The target is a self-protective colicin-like immunity protein from Saccharopolyspora, and the sequence shown may be one domain of it. Immunity proteins of this kind protect a cell from its own toxin.

Target sequence: MNNVIDSLPPELQGVFIAVLREYDSGLLKSLRTSSEPSQDEREAVEEILSDAFSEHRDADGEPTDRGRLIDDALGKFLLRWPVEG

The binder is a minibinder of 93 residues.

Starting design: SEVEKAFKEFSKELQEIVKEYMEELKKDPKYKIKWWGIKFYLFEKNGKPGVLVLFRVTTEDANRMGFTELDAEKLDIEEGEKILKEIIKELLQ

Structure prediction before any mutation:
């Protein structure tokens, strides 16, 4: 079964999983067992990864390497699974 | 606190300004806007409060993010509007 995580580029899956495990492990489990995220799940991913990104900036306000991976993972996720507004 | 109050008022007013601007931009099909969001975070660096503003837009072709840091003790709606509109235009070009 191709779950939601499998839709991400392999190099971004690790940070996506790690952030969700830290912030909402139930959401992570749901995304690993379904082929498409619900609208509520897409909104939650956006909120969680944005919050995580905000905490991964260096002293100059630039994203750290981890921050850049978080932003990239969120961007790829939302391009595949858009939040409807 | 005074800073927290100013932050909440600034964030609320800027969210409305950006919403109106994005509603106008969505009327033009060349932008292909599917979704957008804006978030504000109050933080402290070297004992001074700052505001992180994150803006994200999903179009048919891309998902793009821009951000800026503002001095939380000198929040100005007109300056914030100017900065955010510049970021938004850059992301949508």
């Amino acid at each position: 079964m191709n779950n939601v995580i499998d839709s991400l580029p392999p190099e971004l899956q690790g940070v996506f999983i790690a952030v969700l495990r830290e912030y909402d492990s139930g959401l992570l489990k749901s995304l690993r067992t379904s082929s498409e995220p619900s609208q509520d799940e897409r909104e939650a991913v956006e909120e969680i990864l944005s919050d995580a990104f905000s905490e991964h900036r260096d002293a100059d306000g630039e994203p750290t390497d981890r921050g850049r991976l978080i932003d990239d993972a969120l961007g790829k996720f939302l391009l595949r699974w858009p939040v409807e507004g | 606190s005074e800073v927290e109050k100013a932050f909440k008022e600034f964030s609320k007013e800027l969210q409305e300004i950006v919403k109106e601007y994005m509603e106008e931009l969505k009327k033009d099909p060349k932008y292909k806007i599917k979704w957008w969001g804006i978030k504000f975070y109050l933080f402290e660096k070297n004992g001074k409060p700052g505001v992180l503003v994150l803006f994200r837009v999903t179009t048919e072709d891309a998902n793009r993010m821009g951000f800026t840091e503002l001095d939380a003790e000198k929040l100005d709606i007109e300056e914030g509007e100017k900065i955010l509109k510049e970021i938004i235009k850059e992301l949508l070009q």

The binder lays three strands against the target. Strand 1 carries Lys34, Trp35, Lys39, Tyr41 and Lys45; strand 2 carries Leu52, Leu54 and Arg56; strand 3 carries Asn63, Met65, Phe67 and Glu69. The target's side of the interface mixes acidic residues (Glu46, Glu47, Asp51, Asp71), greasy ones (Phe53, Leu74, Val83) and a basic one, Arg57.

Two kinds of contact hold the starting model together. Charged binder residues pair with opposite charges: Lys39 with target Glu46, Arg56 with target Asp71, and Glu69 with target Arg57. Between them, Leu54, Met65 and Phe67 gather around target Phe53, while Trp35 lies against target Glu46 and Val83. Tyr41 hydrogen-bonds to Asp51 of the target, both to its side chain and to its backbone.

Structure prediction supplies both the poses and the verdicts on binding here; nothing has been measured in a laboratory. Each mutant below is built on the current lead, which at first is the starting design.

### Mutant 1: Leu52 to Gly and Glu69 to Trp

On the matter of Leu52 to Gly together with Glu69 to Trp, predicted binding suffers badly, and the starting design remains the current lead. In the lead, Leu52 on strand 2 rests against target Ser54 and Arg57, and Glu69 on strand 3 forms a salt bridge with the same Arg57. Neither replacement keeps a steady contact, and the modelled pose shifts. Tyr41 and Lys45 lose hydrogen bonds to the target's backbone, and Phe67 loses Pro63. A likely reason is that Arg57 loses both its greasy neighbor and its opposite charge, but the pair can't show which loss matters more.

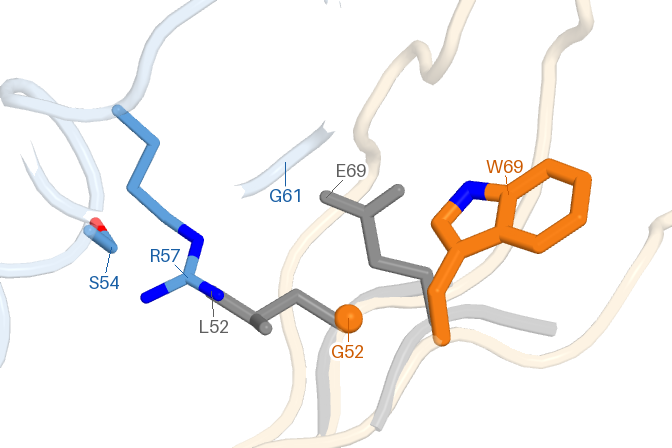
Leu52 to Gly and Glu69 to Trp, near target residues Ser54, Arg57 and Gly61, with the old side chains in gray, the new ones in orange and the target's residues in blue. Here and below, any dashes link polar atoms that lie close in one sampled model; only those that persist from model to model count as bonds in the text.

### Mutant 2: Trp35 to Phe

With Trp35 to Phe, the predicted affinity of the binder for the target falls, by a plain but not drastic margin. The current lead keeps its Trp. This residue sits on strand 1, where the Trp touches target Glu46 and Val83. Phe is still aromatic and still meets Val83, but it no longer reaches Glu46. The smaller ring probably covers too little of this patch.

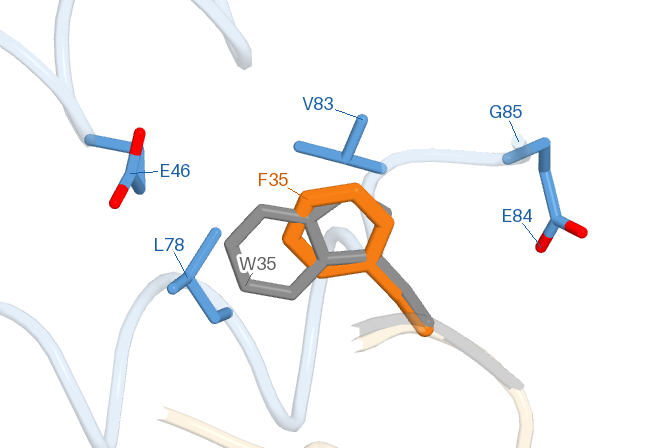
Trp35 to Phe, beside target residues Glu46, Leu78, Val83, Glu84 and Gly85.

### Mutant 3: Arg56 to Glu and Glu69 to Lys

In this binder, Arg56 to Glu with Glu69 to Lys sharply reduces predicted binding, so neither edit is carried forward. Arg56, on strand 2, pairs with target Asp71 and lies along Leu74; Glu69, on strand 3, pairs with target Arg57. Both edits reverse the charge, setting Glu opposite Asp71 and Lys opposite Arg57. Like charges repel, which probably explains why the model no longer settles on a trustworthy pose. The two reversals come together, so their shares can't be separated.

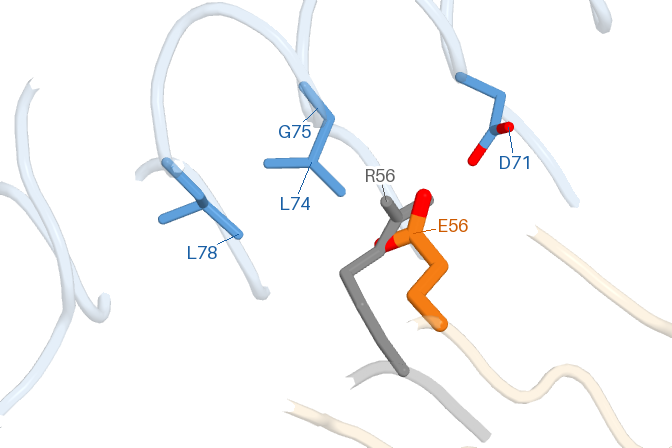
Arg56 to Glu, beside target residues Asp71, Leu74, Gly75 and Leu78.

### Mutant 4: Tyr41 to Phe and Thr58 to Met

On the matter of Tyr41 to Phe plus Thr58 to Met, binding is predicted to suffer heavily, and the current lead stands. Phe41, on strand 1, still rests on target Asp51 and Ser54, but both hydrogen bonds to Asp51 are gone: Phe is Tyr without the hydroxyl. On strand 2, Met58 gains contact with target Leu78 and Pro82, which Thr58 hardly met. Elsewhere Trp35 and Asn63 pick up leucine contacts, and Lys34 lets go of Pro82. The added greasy contact evidently doesn't make up for what is lost, and the missing hydrogen bonds are a reasonable suspect, though not an isolated one.

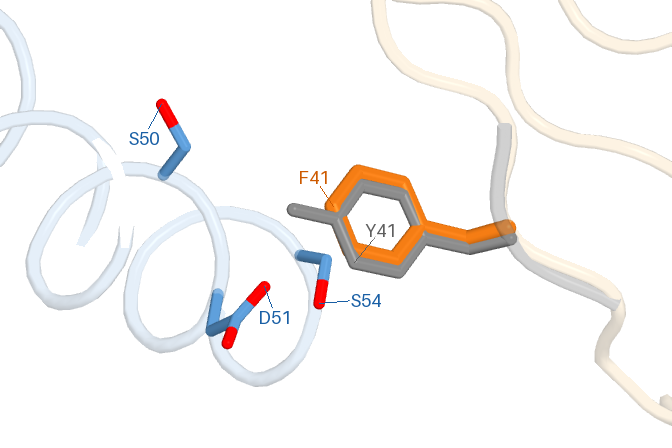
Tyr41 to Phe, beside target residues Ser50, Asp51 and Ser54.

### Mutant 5: Trp35 to His and Met65 to Asn

With Trp35 to His and Met65 to Asn, the modelled affinity falls a long way, and the current lead is unchanged. His35 keeps target Val83 but loses Glu46, much as Phe did at this position. On strand 3, Asn65 gains a hydrogen bond to target Asp71 but gives up Phe53. Lys39 also swaps its salt-bridge partner, from Glu46 to Asp51. Two smaller, more polar side chains probably serve the greasy parts of this surface poorly, though the pair leaves their shares open.

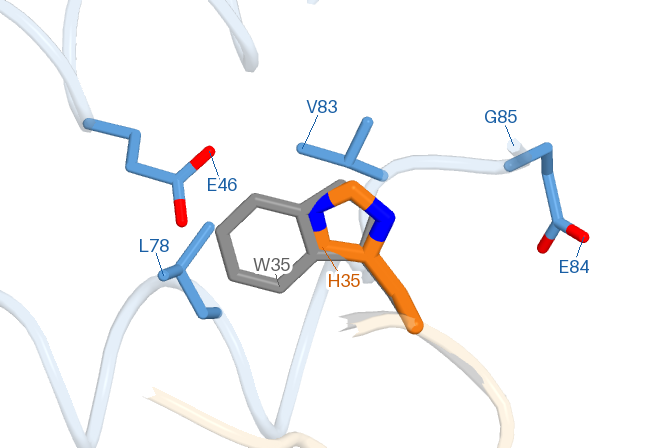
Trp35 to His, beside target residues Glu46, Leu78, Val83, Glu84 and Gly85.

### Mutant 6: Lys39 to Val

In this binder, Lys39 to Val is predicted to reduce binding greatly; Lys39 stays in the current lead. From strand 1, Lys39 forms a salt bridge with target Glu46 and also touches Glu47 and Ser50. Val has no charge to offer two acidic residues, which likely costs the design its footing: the prediction gives no pose worth trusting.

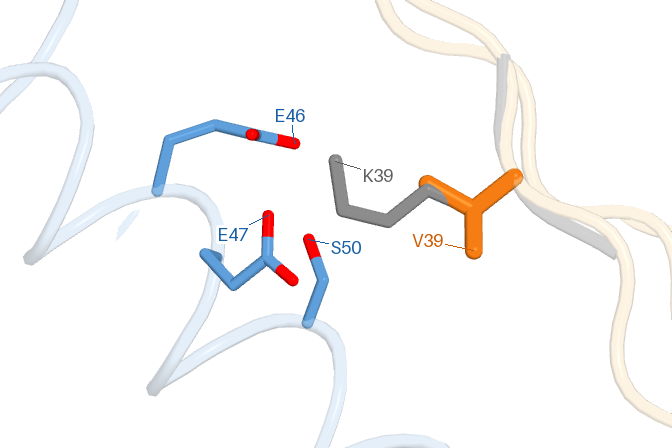
Lys39 to Val, laid onto the earlier design's pose, beside target residues Glu46, Glu47 and Ser50.

### Mutant 7: Arg56 to Ser

On the matter of Arg56 to Ser, predicted binding suffers severely, and the current lead keeps its Arg. This edit tests strand 2's Arg56 alone. Ser is short and uncharged, so it can't replace the salt bridge to target Asp71, and it is unlikely to cover Leu74 as the long Arg does. Once again the model finds no reliable pose. Losing the positive charge, even without reversing it, appears to be enough.

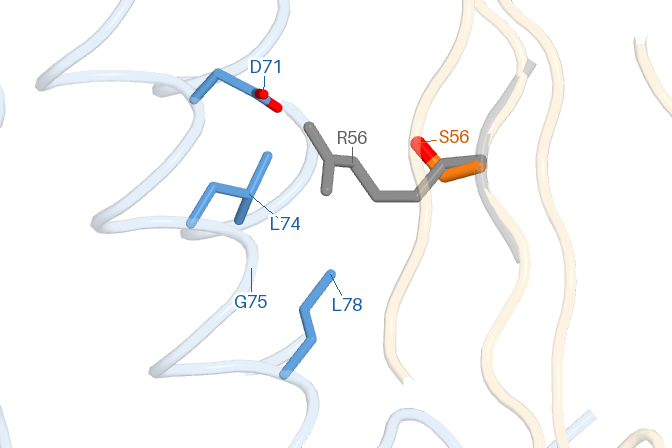
Arg56 to Ser, laid onto the earlier design's pose, beside target residues Asp71, Leu74, Gly75 and Leu78.

### Mutant 8: Phe67 to Tyr

With Phe67 to Tyr, the affinity is expected to fall by a large margin, leaving the current lead in place. On strand 3, Phe67 lies against target Phe53 and Pro63. Tyr67 keeps Pro63 and gains a hydrogen bond to target Glu62, but loses Phe53. The edit adds only a hydroxyl, so the likely lesson is that greasy contact with Phe53 is worth more here than a new polar one.

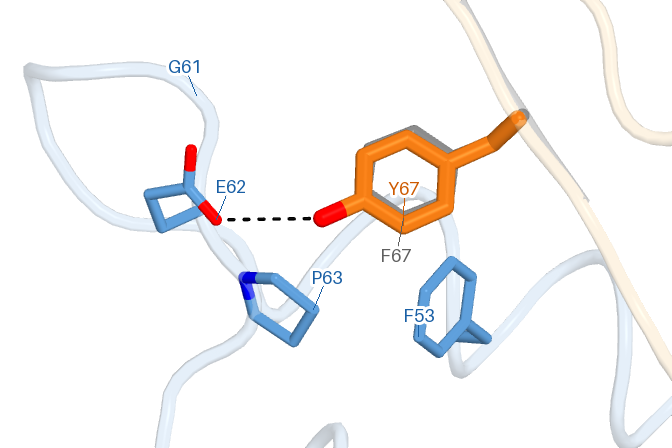
Phe67 to Tyr, beside target residues Phe53, Gly61, Glu62 and Pro63.

### Mutant 9: Asn63 to Val

In this binder, Asn63 to Val strongly reduces predicted binding, and Asn63 remains in the current lead. Asn63, on strand 3, touches target Gly75. Val63 keeps that contact and adds Leu78 and Leu79, a greasy side chain meeting greasy partners. On paper that looks like a gain, and the contacts don't explain the drop.

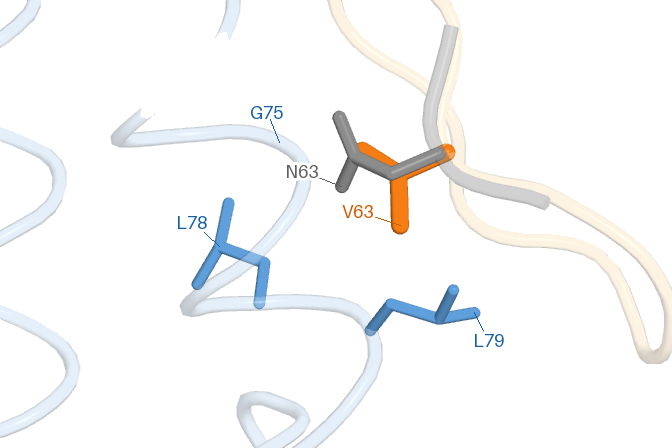
Asn63 to Val, beside target residues Gly75, Leu78 and Leu79.

### Mutant 10: Met65 to Tyr

On the matter of Met65 to Tyr, binding suffers greatly in the prediction, and the current lead goes on with Met. Met65, in the middle of strand 3, touches target Phe53 and Asp71. Tyr is bulkier and more rigid, and may not fit the space that flexible Met fills. No dependable pose emerges, so there are no new contacts to check that idea against.

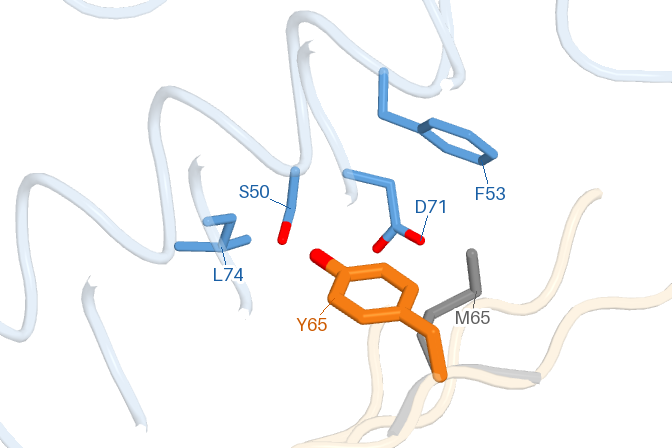
Met65 to Tyr, laid onto the earlier design's pose, beside target residues Ser50, Phe53, Asp71 and Leu74.

### Mutant 11: Asp61 to Met

With Asp61 to Met, the predicted affinity of the binder for the target rises by a plain margin, and Met61 joins the current lead. Residue 61 sits in a loop at the interface's edge. Both Asp and Met only graze target Leu79, so the contacts don't account for the gain. Swapping a charged side chain for a greasy one near a leucine may help a little, but that is a guess.

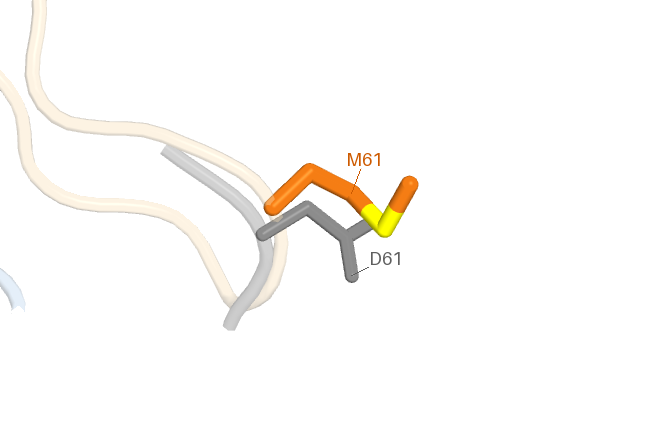
Asp61 to Met, in a binder loop with no target residue close enough to be drawn.

### Mutant 12: Tyr41 to His and Glu69 to Tyr

In this binder, Tyr41 to His along with Glu69 to Tyr is predicted to reduce binding drastically; the current lead, now with Met61, is kept. Tyr41 here hydrogen-bonds to target Asp51 and to the backbone of Ser50 and Asp51. His41 keeps only a contact with Ser54. Tyr69 trades the salt bridge with target Arg57 for hydrogen bonds to Arg57 and the backbone of Gly61. Phe67 also loses Phe53. Tyr69 is well occupied but uncharged, so the likely costs are the hydrogen bonds at 41, the charge at 69, or both.

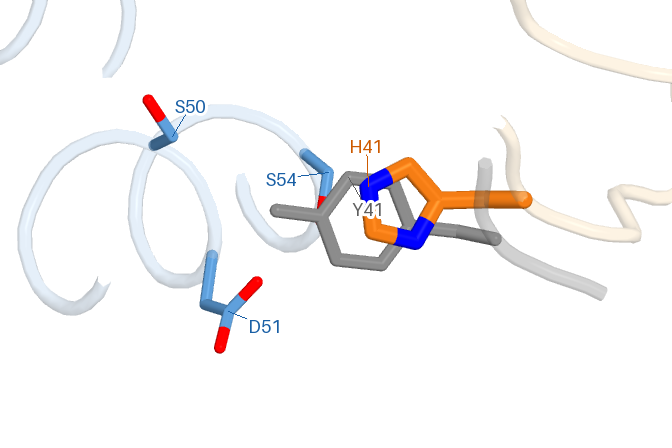
Tyr41 to His, beside target residues Ser50, Asp51 and Ser54.

### Mutant 13: Lys26 to Gly and Lys34 to His

On the matter of Lys26 to Gly with Lys34 to His, predicted binding is essentially unaffected, and the current lead carries on without either edit. Lys26, on helix 1, has no steady target contact before or after. Lys34, at the start of strand 1, rests on target Pro82, and His34 loses that contact. The Pro82 contact therefore seems to contribute little, unless the two edits happen to offset each other.

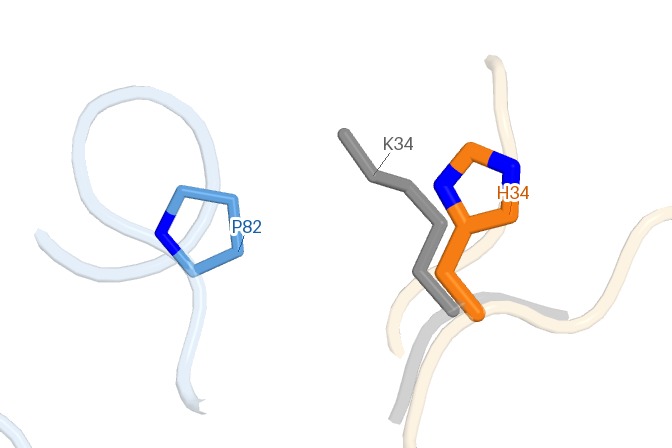
Lys34 to His, beside target residue Pro82.

### Mutant 14: Lys39 to Phe and Tyr41 to Gln

With Lys39 to Phe and Tyr41 to Gln, the computed affinity falls steeply, and the current lead holds. Lys39 now bridges to both target Glu46 and Glu47, while Tyr41 holds Asp51. Phe39 brings no charge to the two acids, and Gln41 brings no aromatic ring. Either could plausibly undo the interface, and with no credible pose the model can't say which does.

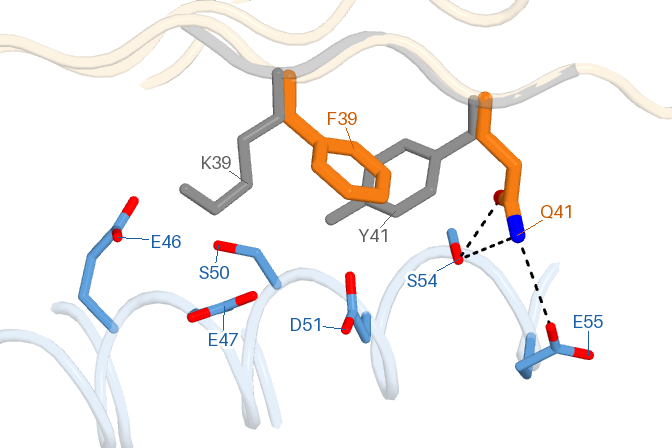
Lys39 to Phe and Tyr41 to Gln, beside target residues Glu46, Glu47, Ser50, Asp51, Ser54 and Glu55.

### Mutant 15: Leu52 to Val and Leu54 to Phe

In this binder, Leu52 to Val and Leu54 to Phe together cut predicted binding severely, so both leucines stay in the current lead. On strand 2, Leu52 touches target Ser54 and Arg57, and Leu54 touches Ser50 and Phe53. All four side chains are greasy, so size is the likelier problem: Val is smaller than Leu, and Phe is larger. The pose is again unreliable, and the pair doesn't say which position is the stricter.

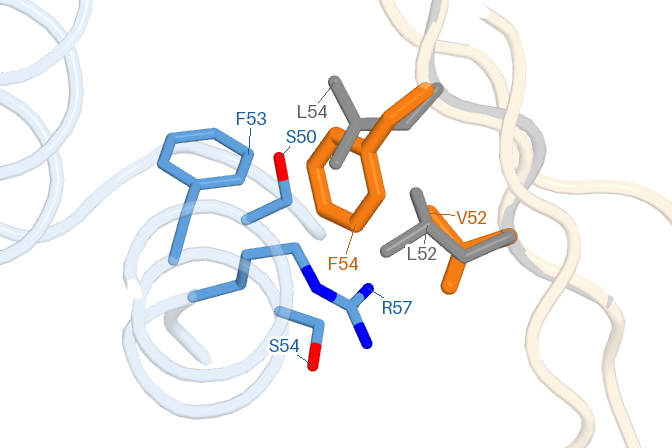
Leu52 to Val and Leu54 to Phe, laid onto the earlier design's pose, beside target residues Ser50, Phe53, Ser54 and Arg57.

### Mutant 16: Glu69 to Thr

On the matter of Glu69 to Thr, binding is predicted to suffer greatly, and Glu69 stays in the current lead. Here strand 3's Glu69 is tested alone. Thr is short and neutral; it only grazes target Arg57, and the salt bridge disappears. The missing negative charge is the probable reason.

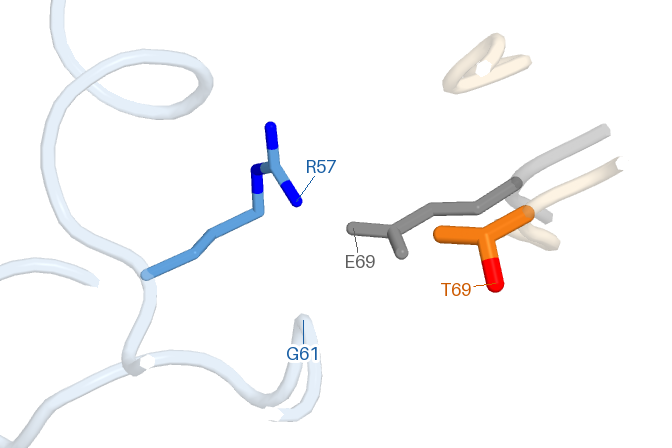
Glu69 to Thr, beside target residues Arg57 and Gly61.

### Mutant 17: Lys39 to Arg and Asn63 to Ser

With Lys39 to Arg and Asn63 to Ser, the predicted affinity rises by a plain margin, and both edits enter the current lead. Arg39 keeps the positive charge and the salt bridge to target Glu46, though it only touches Glu47 and no longer meets Ser50. Ser63 keeps Gly75 and drops Leu78. The contacts become fewer, not more, so they don't explain the gain, and neither edit can claim it alone.

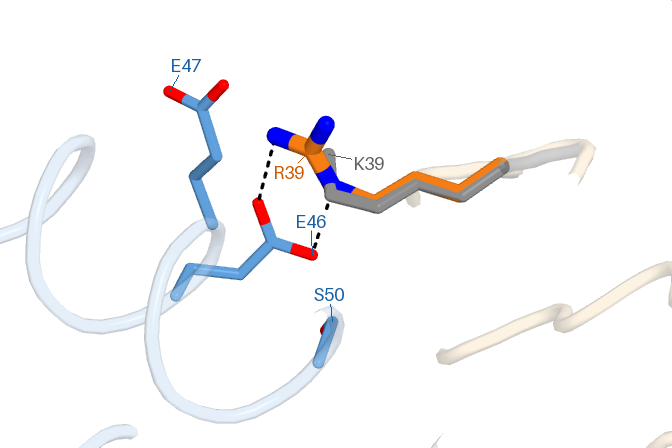
Lys39 to Arg, beside target residues Glu46, Glu47 and Ser50.

### Mutant 18: Lys34 to Ile and Phe43 to Trp

In this binder, Lys34 to Ile with Phe43 to Trp doesn't noticeably alter predicted binding, and the current lead stays as it is. Ile34 grazes target Pro82, Val83 and Gly85 where Lys34 rested on Pro82. On the same strand, residue 43 only skims target Arg57, as Phe or as Trp. Edits at such loosely held positions probably have little to act on.

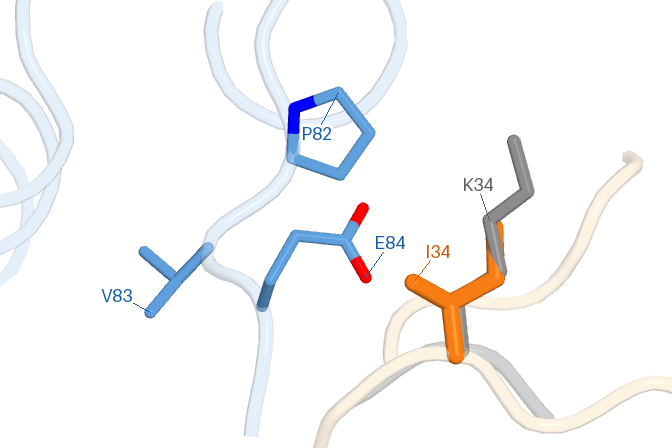
Lys34 to Ile, beside target residues Pro82, Val83 and Glu84.

### The final design

The best design overall is the lead that comes out of mutant 17. It differs from the start by Lys39 to Arg, Asp61 to Met and Asn63 to Ser, and its predicted binding is far better than the starting design's.

Final design: SEVEKAFKEFSKELQEIVKEYMEELKKDPKYKIKWWGIRFYLFEKNGKPGVLVLFRVTTEMASRMGFTELDAEKLDIEEGEKILKEIIKELLQ

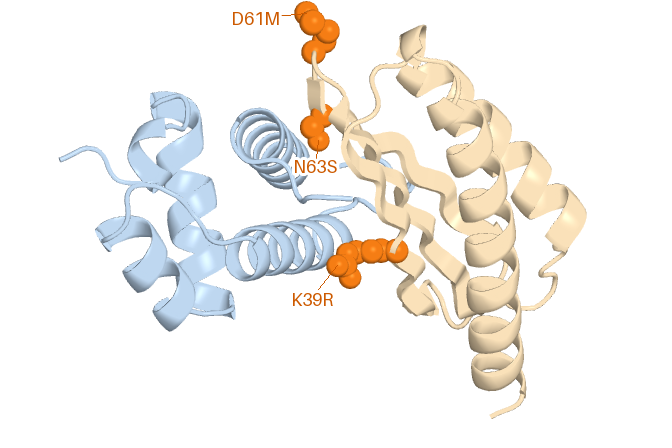
The whole final complex, with the target in pale blue, the binder in pale orange and the side chains that differ from the start as orange spheres.

### What this target wants from a binder

The predictions favor matching charge first. Position 39 wants a positive side chain facing target Glu46 and Glu47: Lys and Arg both serve, while Val fails alone and Phe fails in a pair. Position 56 wants Arg opposite Asp71, since Ser alone is enough to lose the pose. Position 69 wants Glu opposite Arg57; Thr fails alone, and Trp, Lys and Tyr all fail in pairs.

Next comes a well-fitted greasy core around target Phe53. The predictions favor Phe at 67 and Met at 65, where Tyr does badly in either place. Leu at 52 and 54 looks right, though those positions are only ever changed in company. Position 35 wants the full breadth of Trp over Glu46 and Val83. Tyr at 41, with its hydrogen bonds to Asp51, also seems valuable: Phe, His and Gln all accompany large losses, but always beside a second edit.

The edges are looser. Position 34 tolerates His or Ile in pairs that change little. Position 61 favors Met over Asp, for reasons the contacts don't show. Position 63 accepts Ser alongside Arg39 but not Val, a warning that extra greasy contact isn't automatically better.

What to avoid, then, is removing or reversing a paired charge, trimming or swelling the greasy core, and trusting a count of contacts over the fit of the whole interface.